# Sequential substitutions in an antibody Fv directed at a Bacillota cupin

## Starting design and binding mode

The target is a cupin from a Bacillota bacterium, a member of a family built on a compact β-barrel; the sequence shown may be one domain of a longer protein. The binder is an antibody Fv with a heavy chain (HC) and a light chain (LC). All structures and binding outcomes below are computed, not measured, so whether any candidate really binds remains unknown.

Target sequence: MKKFPEFIRNEKNRVPDAPEGMEGFVFDGADGSQVVLWENSSGGSVGLHSHDYWEYCYVLDGVYEGIVDGKPVTLGPGDECVIPPGVPHEGKHSANYRALDIFGGQRVKR

Starting binder sequence: VH: EVKLLESGPGLVQPSQTLSLTCTVSGFSLTEFPVSWVRQPPGKGLEWIAAIYVTGEKEYNSALKSRLSINRDTSKSQVFLKMNSLQTEDTAIYFCTRRGGEDESPYWGPGTMVTVSS VL: DIQMTQSPPSLSASLGDKVTITCQASQDIYIFLAWYQQKPGKAPRQLIRYDDELVLGTPSRFSGSGSGRDFSFSISNVASEDIASYYCLQEGEPQTFGAGTKLEIK

Here is the predicted structure of the unmutated complex.
């Protein structure tokens, strides 16, 4: 599995208590936004949820299969998805999965 | 507690317009999409329409020209209209909501609509 | 629209049997396939989502498998409470149910 460069994989930026099958590295924006870089060797899932800020997802490796506002979304490498505030979403990621998430708010508390 | 309850006219005549209401409680229409599914007596399930959290709408393609779905989020109501009714539109009409994490989808008890002269 | 071909239209089984129902999609639907049970006079109940994931409360004797276009639903150790009609649902845009399978106990 391809890994992010070492400067991204800084232990101080590791997402604490990441969902099963996920490993992430978080970077805080000065405006209260967050970027999370996901790196997962095994498949996993994130249950149905929503949040009051925007989410942008970009897949680097693997496949994401989810439901956004009740509609299926399949993302392979190079695909993107935008989730408006309040929109319910859930999904599964494949093994050997890498993705970038940008949140318009604080998705990860640390 | 999440509940959905359908209401409608029961008996209607061919060529008339069907108006159904799904009243929801225990969640907001700004949190979950709501769908309509029908079932003619003794026959299978047929998905017919949905209205999404964003307000986007989707219809069964074979019925689309006769269907209109709308909602009033402040009243917790979803409305389904079907024009030009025929006897083949006789069915139980259900409204339903997708389940959350570790939840089954929620279904109303359904409302019977009979299209007959 | 995506067509769902469900087979067989009916099944007759003895208690304790294993039964299998199939659905074939007219195009790739990835994992976006659910299985529903409907008992006479009742609203449908989802047993399985995402192809093979049991919904909370679904007995472990139910299972789903498949991917892409070809999907299977199985009941091991069929019990009298399993008398029902079963439907697959593909969750694309628009959604489509299979025609259904009526299970009877002989």
């Amino acid at each position: 599995m391809k890994k992010f460069p070492e400067f991204i994989r800084n232990e101080k930026n590791r997402v604490p208590d990441a969902p099963e099958g996920m490993e992430g590295f978080v970077f805080d924006g000065a405006d209260g936004s967050q970027v999370v870089l996901w790196e997962n060797s095994s498949g996993g899932s994130v249950g149905l949820h929503s949040h009051d800020y925007w989410e942008y997802c970009y897949v680097l490796d693997g496949v994401y299969e989810g439901i956004v506002d009740g509609k299926p979304v399949t993302l392979g490498p190079g695909d993107e998805c935008v989730i408006p505030p309040g929109v319910p979403h859930e999904g599964k990621h494949s093994a050997n999965y890498r993705a970038l998430d940008i949140f318009g708010g604080q998705r990860v508390k640390r | 507690e999440v509940k959905l309850l359908e209401s409608g006219p029961g008996l209607v005549q061919p060529s008339q317009t069907l108006s159904l209401t799904c009243t929801v409680s225990g969640f907001s229409l700004t949190e979950f999409p709501v769908s309509w599914v029908r079932q003619p007596p003794g026959k299978g399930l047929e998905w017919i329409a949905a209205i999404y959290v964003t307000g986007e709408k989707e219809y069964n393609s074979a019925l689309k020209s006769r269907l209109s779905i709308n909602r009033d989020t402040s009243k917790s109501q979803v409305f389904l209209k079907m024009n030009s009714l025929q006897t083949e539109d006789t069915a139980i009409y259900f409204c339903t909501r997708r389940g959350g994490e570790d939840e089954s989808p929620y279904w109303g008890p359904g409302t019977m609509v009979t299209v007959s002269s | 629209d995506i067509q769902m071909t469900q087979s067989p239209p009916s099944l007759s089984a003895s208690l304790g049997d294993k039964v299998t129902i199939t659905c074939q999609a007219s195009q790739d639907i990835y994992i976006f396939l659910a299985w529903y049970q409907q008992k006479p006079g009742k609203a449908p109940r989802q047993l399985i989502r995402y192809d093979d994931e049991l919904v909370l409360g679904t007995p472990s004797r139910f299972s789903g498998s498949g991917s892409g276009r070809d999907f299977s639903f199985s009941i091991s150790n069929v019990a009298s409470e399993d008398i029902a009609s079963y439907y697959c649902l593909q969750e694309g845009e628009p959604q489509t149910f299979g025609a259904g399978t009526k299970l009877e106990i002989k």

Residues are numbered sequentially along each chain as shown, not by an antibody scheme.

In the starting model, the Fv covers several target strands and the loops beside them. On the heavy chain, HC Phe32 (CDR-H1) packs against target Leu48. In CDR-H2, HC Tyr52 lies over Asp69, Gly70 and Lys71, HC Val53 and HC Thr54 hydrogen-bond to Asp69 through their backbones, HC Val53 also packs on Asp69, Val87 and Pro88, and HC Glu56 forms a salt bridge with Lys71. In CDR-H3, HC Arg98 packs on Ile67 and HC Glu101 on Gly47.

On the light chain, CDR-L1 places LC Tyr30 on Thr74, LC Ile31 on Glu65, and LC Phe32 among Glu65, Gly66, Ile67 and Pro72. LC Tyr50 (CDR-L2) packs on Ile67, Glu90 and Lys92 and hydrogen-bonds to Glu90. LC Arg49 pairs with Glu90, LC Glu53 with Lys92, and LC Glu93 (CDR-L3) packs on Lys71.

Each candidate below modifies the best design so far, called the template.

## LC Y30R

LC Y30R seems to enhance predicted affinity, and this candidate becomes the template. The CDR-L1 residue LC Tyr30 packs on target Thr74. LC Arg30 keeps that contact and adds a salt bridge with Glu65. The likely reason is charge: a basic side chain suits an acidic neighbor that tyrosine cannot pair with.

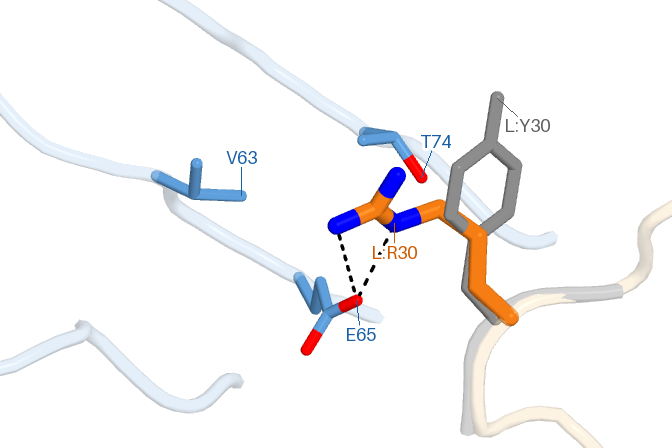
Close-up of LC Y30R with target Val63, Glu65 and Thr74; the old side chain is gray, the new one orange and the target residues blue. Only one of the repeated predictions is pictured each time, with dashes for its possible hydrogen bonds; only those that persist from model to model count as bonds in the text.

## HC E56D

The HC E56D variant is predicted to show binding on par with the template, which stays as it is. In CDR-H2, HC Glu56 forms a salt bridge with target Lys71, and the shorter HC Asp56 forms it too. HC Thr54 also gains a hydrogen bond to Asp69. Retention of the negative charge probably accounts for the small effect.

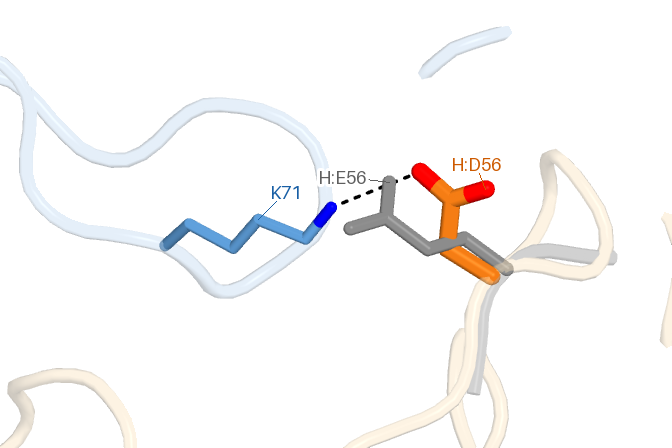
Close-up of HC E56D with target Lys71.

## HC E56Q + LC I31W

According to the prediction, the HC E56Q + LC I31W variant binds the target far worse than the template, which is retained. Before the change, HC Glu56 pairs with target Lys71 and LC Ile31 (CDR-L1) packs on Glu65. Afterwards the model offers no reliable placement for either new residue. Glutamine lacks the charge needed for the salt bridge, which may contribute, but the two substitutions cannot be separated.

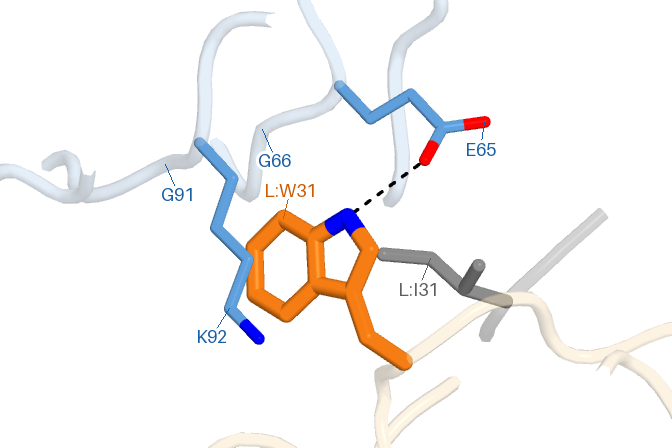
Close-up of LC I31W with target Glu65, Gly66, Gly91 and Lys92.

## HC T54E + HC E56K + LC F32Y

If HC T54E + HC E56K + LC F32Y is applied to the binder, binding is predicted to go down, so the template stands. HC Glu54 keeps the backbone hydrogen bond to target Asp69 and packs on Pro84 and Val87, but brings a negative charge close to Asp69. HC Lys56 replaces a salt bridge with slight contact at Lys71. LC Tyr32 retains the packing of LC Phe32 and adds hydrogen bonds to Thr74 and to the backbone of Gly66 and Val73. Like charges at both heavy-chain positions plausibly outweigh these gains, though the effect of each substitution remains unresolved.

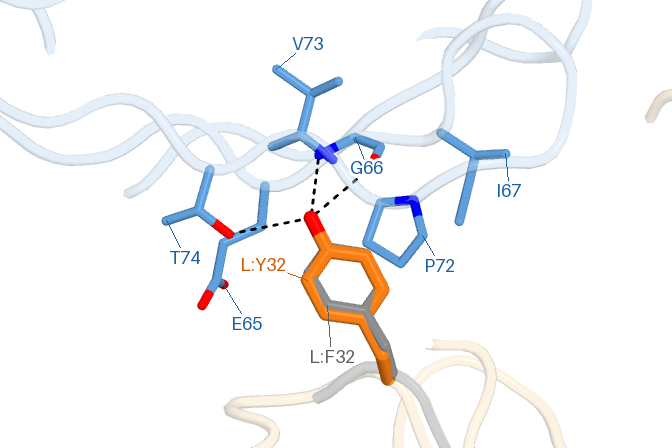
Close-up of LC F32Y with target Glu65, Gly66, Ile67, Pro72, Val73 and Thr74.

## LC Y50I

LC Y50I within the binding region of the binder is predicted to disfavor binding to the target, and the template is unchanged. LC Tyr50, in CDR-L2, packs on target Ile67, Glu90 and Lys92 and hydrogen-bonds to Glu90. LC Ile50 still packs on all three, and its backbone hydrogen-bonds to Lys92, while LC Asp52 gains a salt bridge with Lys92. What disappears is the bond to Glu90, which an isoleucine side chain cannot make; that loss is the likeliest cause.

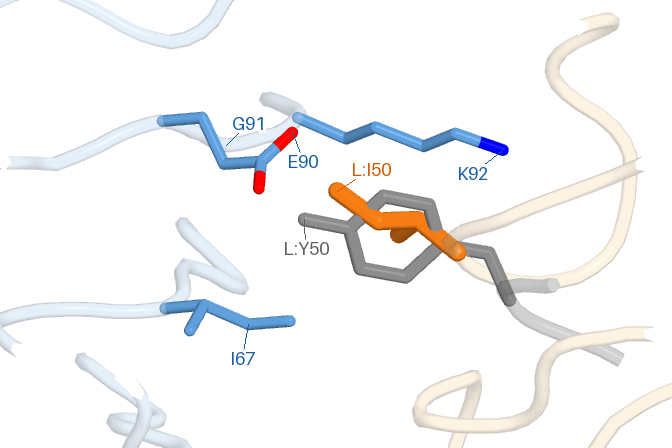
Close-up of LC Y50I with target Ile67, Glu90, Gly91 and Lys92.

## HC E31R + HC Y52W + LC R30V

HC E31R + HC Y52W + LC R30V seems to diminish predicted affinity severely, and the template is kept. HC Glu31 (CDR-H1) makes only marginal contact with target Pro88, but HC Tyr52 packs on Asp69 and Lys71, and LC Arg30 holds its salt bridge with Glu65. None of the three replacements is placed with confidence. Valine cannot replace the charge of LC Arg30, a plausible part of the loss, but no single substitution can be blamed.

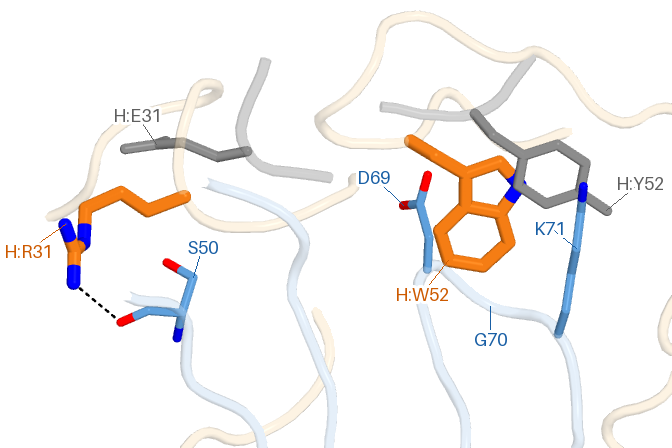
Close-up of HC Y52W and HC E31R with target Ser50, Asp69, Gly70 and Lys71.

## HC F32W + LC G92F

The HC F32W + LC G92F variant is predicted to show much weaker binding than the template, which remains in place. HC Trp32 packs on target Leu48 just as HC Phe32 does, and LC Phe92 (CDR-L3) gains packing on Pro72 where glycine makes little contact. HC Thr54 and LC Asp52 also pick up polar contacts with Asp69 and Lys92, while HC Val53 no longer packs on Asp69. The contacts do not explain so large a drop.

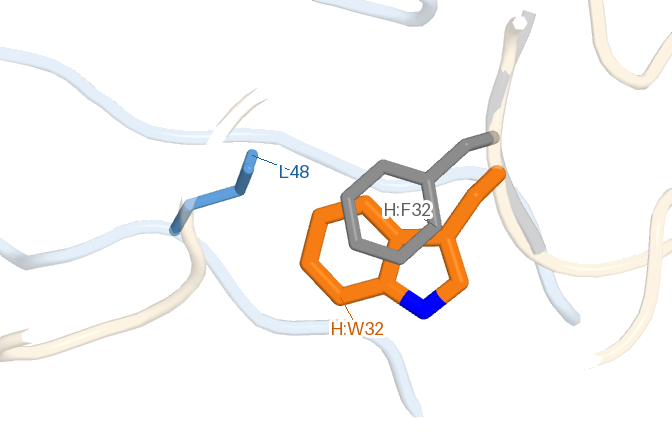
Close-up of HC F32W with target Leu48.

## HC Y52T

According to the prediction, the HC Y52T variant binds the target far worse than the template, which carries on unchanged. HC Tyr52, in CDR-H2, packs on target Asp69 and Lys71; HC Thr52 has only marginal contact with Asp69. Nearby, HC Val53 stops packing on Asp69 and Val87, and HC Thr54 loses its backbone hydrogen bond to Asp69. New light-chain contacts with Lys92 and Ser45 do not appear to compensate. Threonine is probably too small to fill the space of the tyrosine ring.

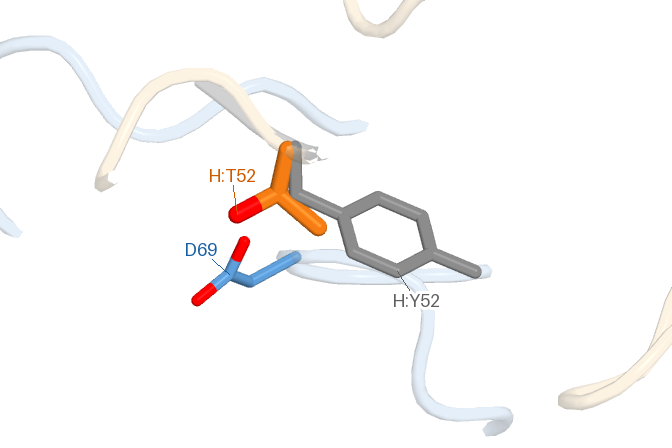
Close-up of HC Y52T with target Asp69, the old binder laid onto the new pose.

## LC I31Y + LC E93G

If LC I31Y + LC E93G is applied to the binder, binding is predicted to go down steeply, and the template holds. LC Ile31 packs on target Glu65 and LC Glu93 on Lys71. Neither LC Tyr31 nor LC Gly93 receives a dependable position in the model. Glycine has no side chain with which to reach Lys71, but the shares of the two substitutions cannot be told apart.

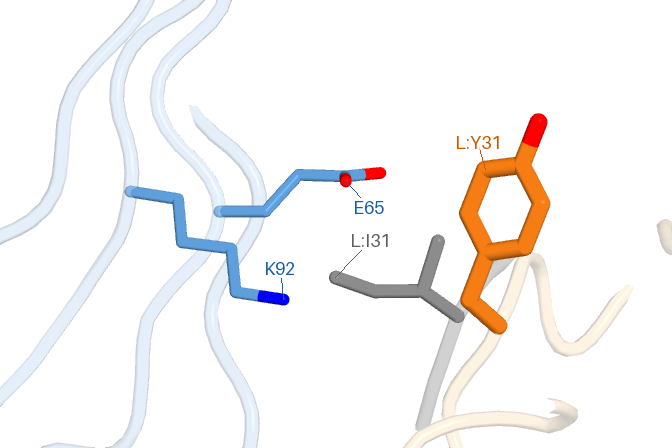
Close-up of LC I31Y with target Glu65 and Lys92.

## LC F32K

LC F32K within the binding region of the binder is predicted to disfavor binding to the target strongly, leaving the template as it was. LC Lys32 forms a salt bridge with target Glu65 and hydrogen-bonds to the backbone of Val73, yet it gives up the packing of LC Phe32 on Gly66 and Ile67. On the heavy chain, HC Val53 also loses its contact with Val87. A charged chain is presumably a poor substitute for an aromatic ring beside Ile67.

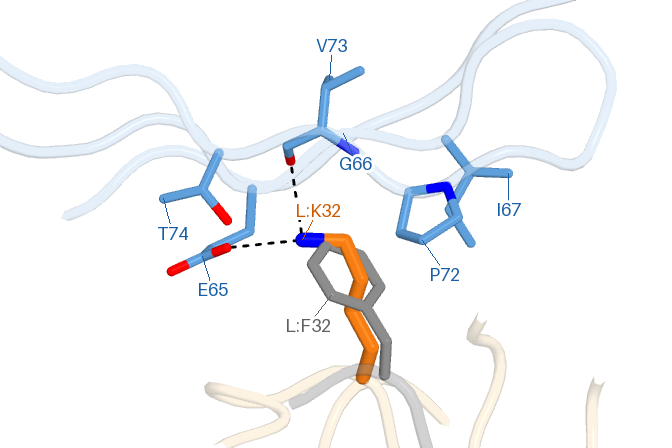
Close-up of LC F32K with target Glu65, Gly66, Ile67, Pro72, Val73 and Thr74.

## HC G99P + LC F32H

HC G99P + LC F32H seems to diminish predicted affinity markedly, so the template persists. HC Pro99 (CDR-H3) touches target Leu48 as lightly as HC Gly99 does. LC His32 hydrogen-bonds to Glu65 and still packs on Glu65 and Pro72, but the contacts of LC Phe32 with Gly66 and Ile67 are gone. The smaller, more polar ring may suit this site less well, although HC G99P could also contribute.

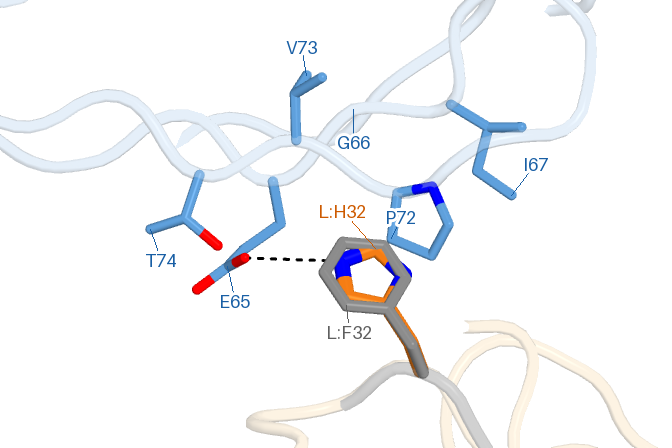
Close-up of LC F32H with target Glu65, Gly66, Ile67, Pro72, Val73 and Thr74.

## HC E101S + LC E93P + LC Q95P

The HC E101S + LC E93P + LC Q95P variant is predicted to show stronger binding than the template and takes its place. In CDR-H3, HC Glu101 packs on target Gly47, whereas HC Ser101 hydrogen-bonds to the backbone of Leu48. In CDR-L3, LC Pro93 gives up packing on Lys71 for a faint contact with Pro72, and LC Pro95 loses a marginal one with Gly70. LC Glu91 now packs on Pro72. The new serine hydrogen bond may help, but the three contributions are not separable.

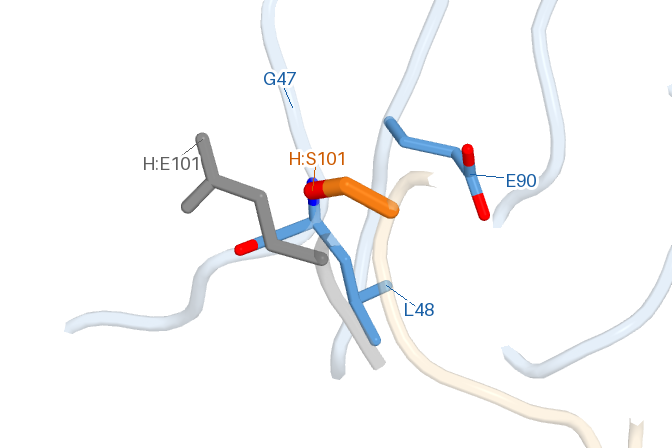
Close-up of HC E101S with target Gly47, Leu48 and Glu90.

## HC R98G + LC E91L

According to the prediction, the HC R98G + LC E91L variant binds the target better than the template and replaces it. HC Arg98 (CDR-H3) has only marginal contact with target Ile67 and Gly70, and HC Gly98 has no steady one. LC Glu91 (CDR-L3) packs on Pro72; LC Leu91 packs on both Ile67 and Pro72. A nonpolar side chain plausibly suits these nonpolar neighbors better than a charged one, though the pair was not split.

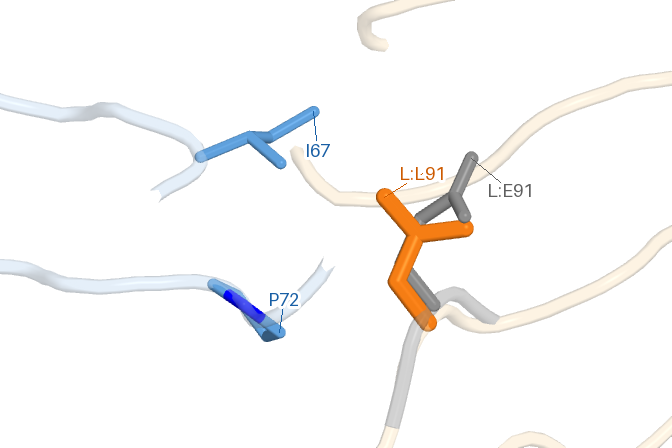
Close-up of LC E91L with target Ile67 and Pro72.

## LC L91F + LC G92E

If LC L91F + LC G92E is applied to the binder, binding is predicted to go down sharply, and the template stays. LC Phe91 keeps the contact with target Pro72 but loses Ile67. LC Glu92 packs on Pro72, and LC Pro93 gains Lys71, while HC Ser101 drops its hydrogen bond to the Leu48 backbone. Lost contacts at Ile67 and Leu48 may underlie the decline; which substitution matters more is unclear.

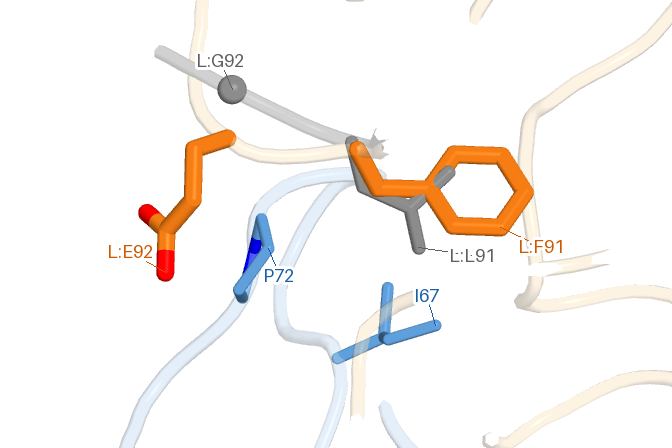
Close-up of LC L91F and LC G92E with target Ile67 and Pro72.

## HC V53I + HC E56S

HC V53I + HC E56S within the binding region of the binder is predicted to disfavor binding to the target strongly; the template is not replaced. HC Ile53 keeps its backbone hydrogen bond to target Asp69 and its packing on Val87 and Pro88, but no longer packs on Asp69. HC Ser56 barely meets Lys71. The uncharged serine cannot form the salt bridge of HC Glu56, a probable but not isolated cause.

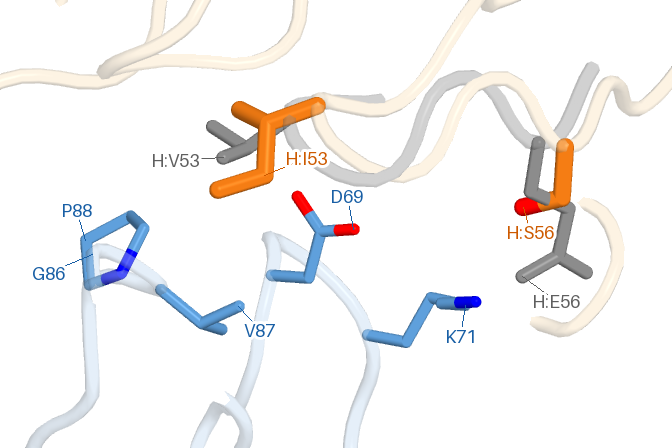
Close-up of HC V53I and HC E56S with target Asp69, Lys71, Gly86, Val87 and Pro88.

## HC F32V + LC I31F

HC F32V + LC I31F seems to diminish predicted affinity, and the template again remains. HC Val32 has no lasting contact where HC Phe32 packs on target Leu48. LC Phe31 still packs on Glu65 but loses Lys92. Elsewhere, HC Pro33 gains Asp69, while LC Arg30, LC Tyr50 and LC Leu91 each lose a packing contact. Valine is probably too small to reach Leu48, though LC I31F may share responsibility.

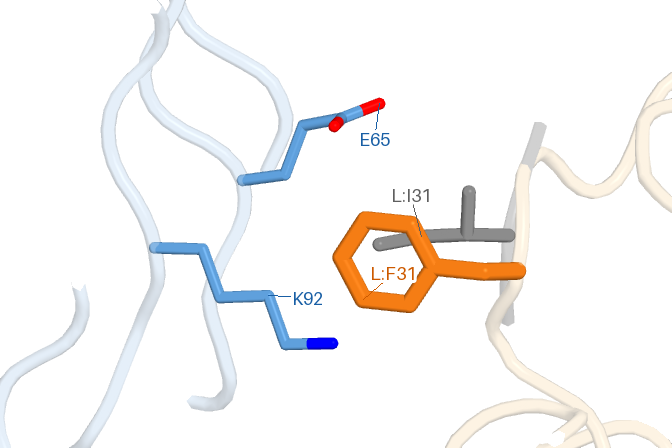
Close-up of LC I31F with target Glu65 and Lys92.

## Final design

The best design overall is the template formed by HC R98G + LC E91L, which also carries LC Y30R, HC E101S, LC E93P and LC Q95P. It is predicted to bind far better than the starting design, through a confidently modelled interface.

Final binder sequence: VH: EVKLLESGPGLVQPSQTLSLTCTVSGFSLTEFPVSWVRQPPGKGLEWIAAIYVTGEKEYNSALKSRLSINRDTSKSQVFLKMNSLQTEDTAIYFCTRGGGSDESPYWGPGTMVTVSS VL: DIQMTQSPPSLSASLGDKVTITCQASQDIRIFLAWYQQKPGKAPRQLIRYDDELVLGTPSRFSGSGSGRDFSFSISNVASEDIASYYCLQLGPPPTFGAGTKLEIK

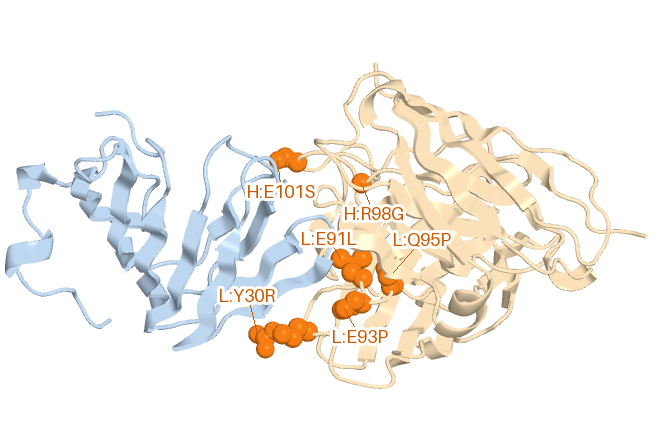
The whole final complex, with the target pale blue, the binder pale orange and the side chains that differ from the start shown as orange spheres.

## What this target wants from a binder

The predictions favor charge matching at the rim of the site. An acidic residue at HC 56 suits target Lys71: aspartate serves about as well as glutamate, while glutamine, lysine and serine appear only in weaker combinations. Arginine at LC 30 suits Glu65.

Aromatic residues carry much of the interface. HC Tyr52 and LC Tyr50 are supported by single substitutions, with threonine and isoleucine respectively predicted to be worse. At LC 32, phenylalanine covers Ile67 and Pro72; lysine is clearly disfavored, and histidine and tyrosine occur only in weaker combinations. HC Phe32 packs on Leu48, but its replacements were never tested alone.

Other lessons are more tentative. Leucine at LC 91 and serine at HC 101 belong to improved combinations, as do the prolines at LC 93 and LC 95 and the glycine at HC 98. LC Ile31, LC Gly92 and HC Val53 are best left alone on present evidence, since every change there accompanies a loss, always alongside another substitution. Overall, the predictions advise against a charged side chain in place of LC Phe32, even when it gains a salt bridge. They also lean, less securely, against placing negative charge near Asp69 or positive charge near Lys71, which were tried only together.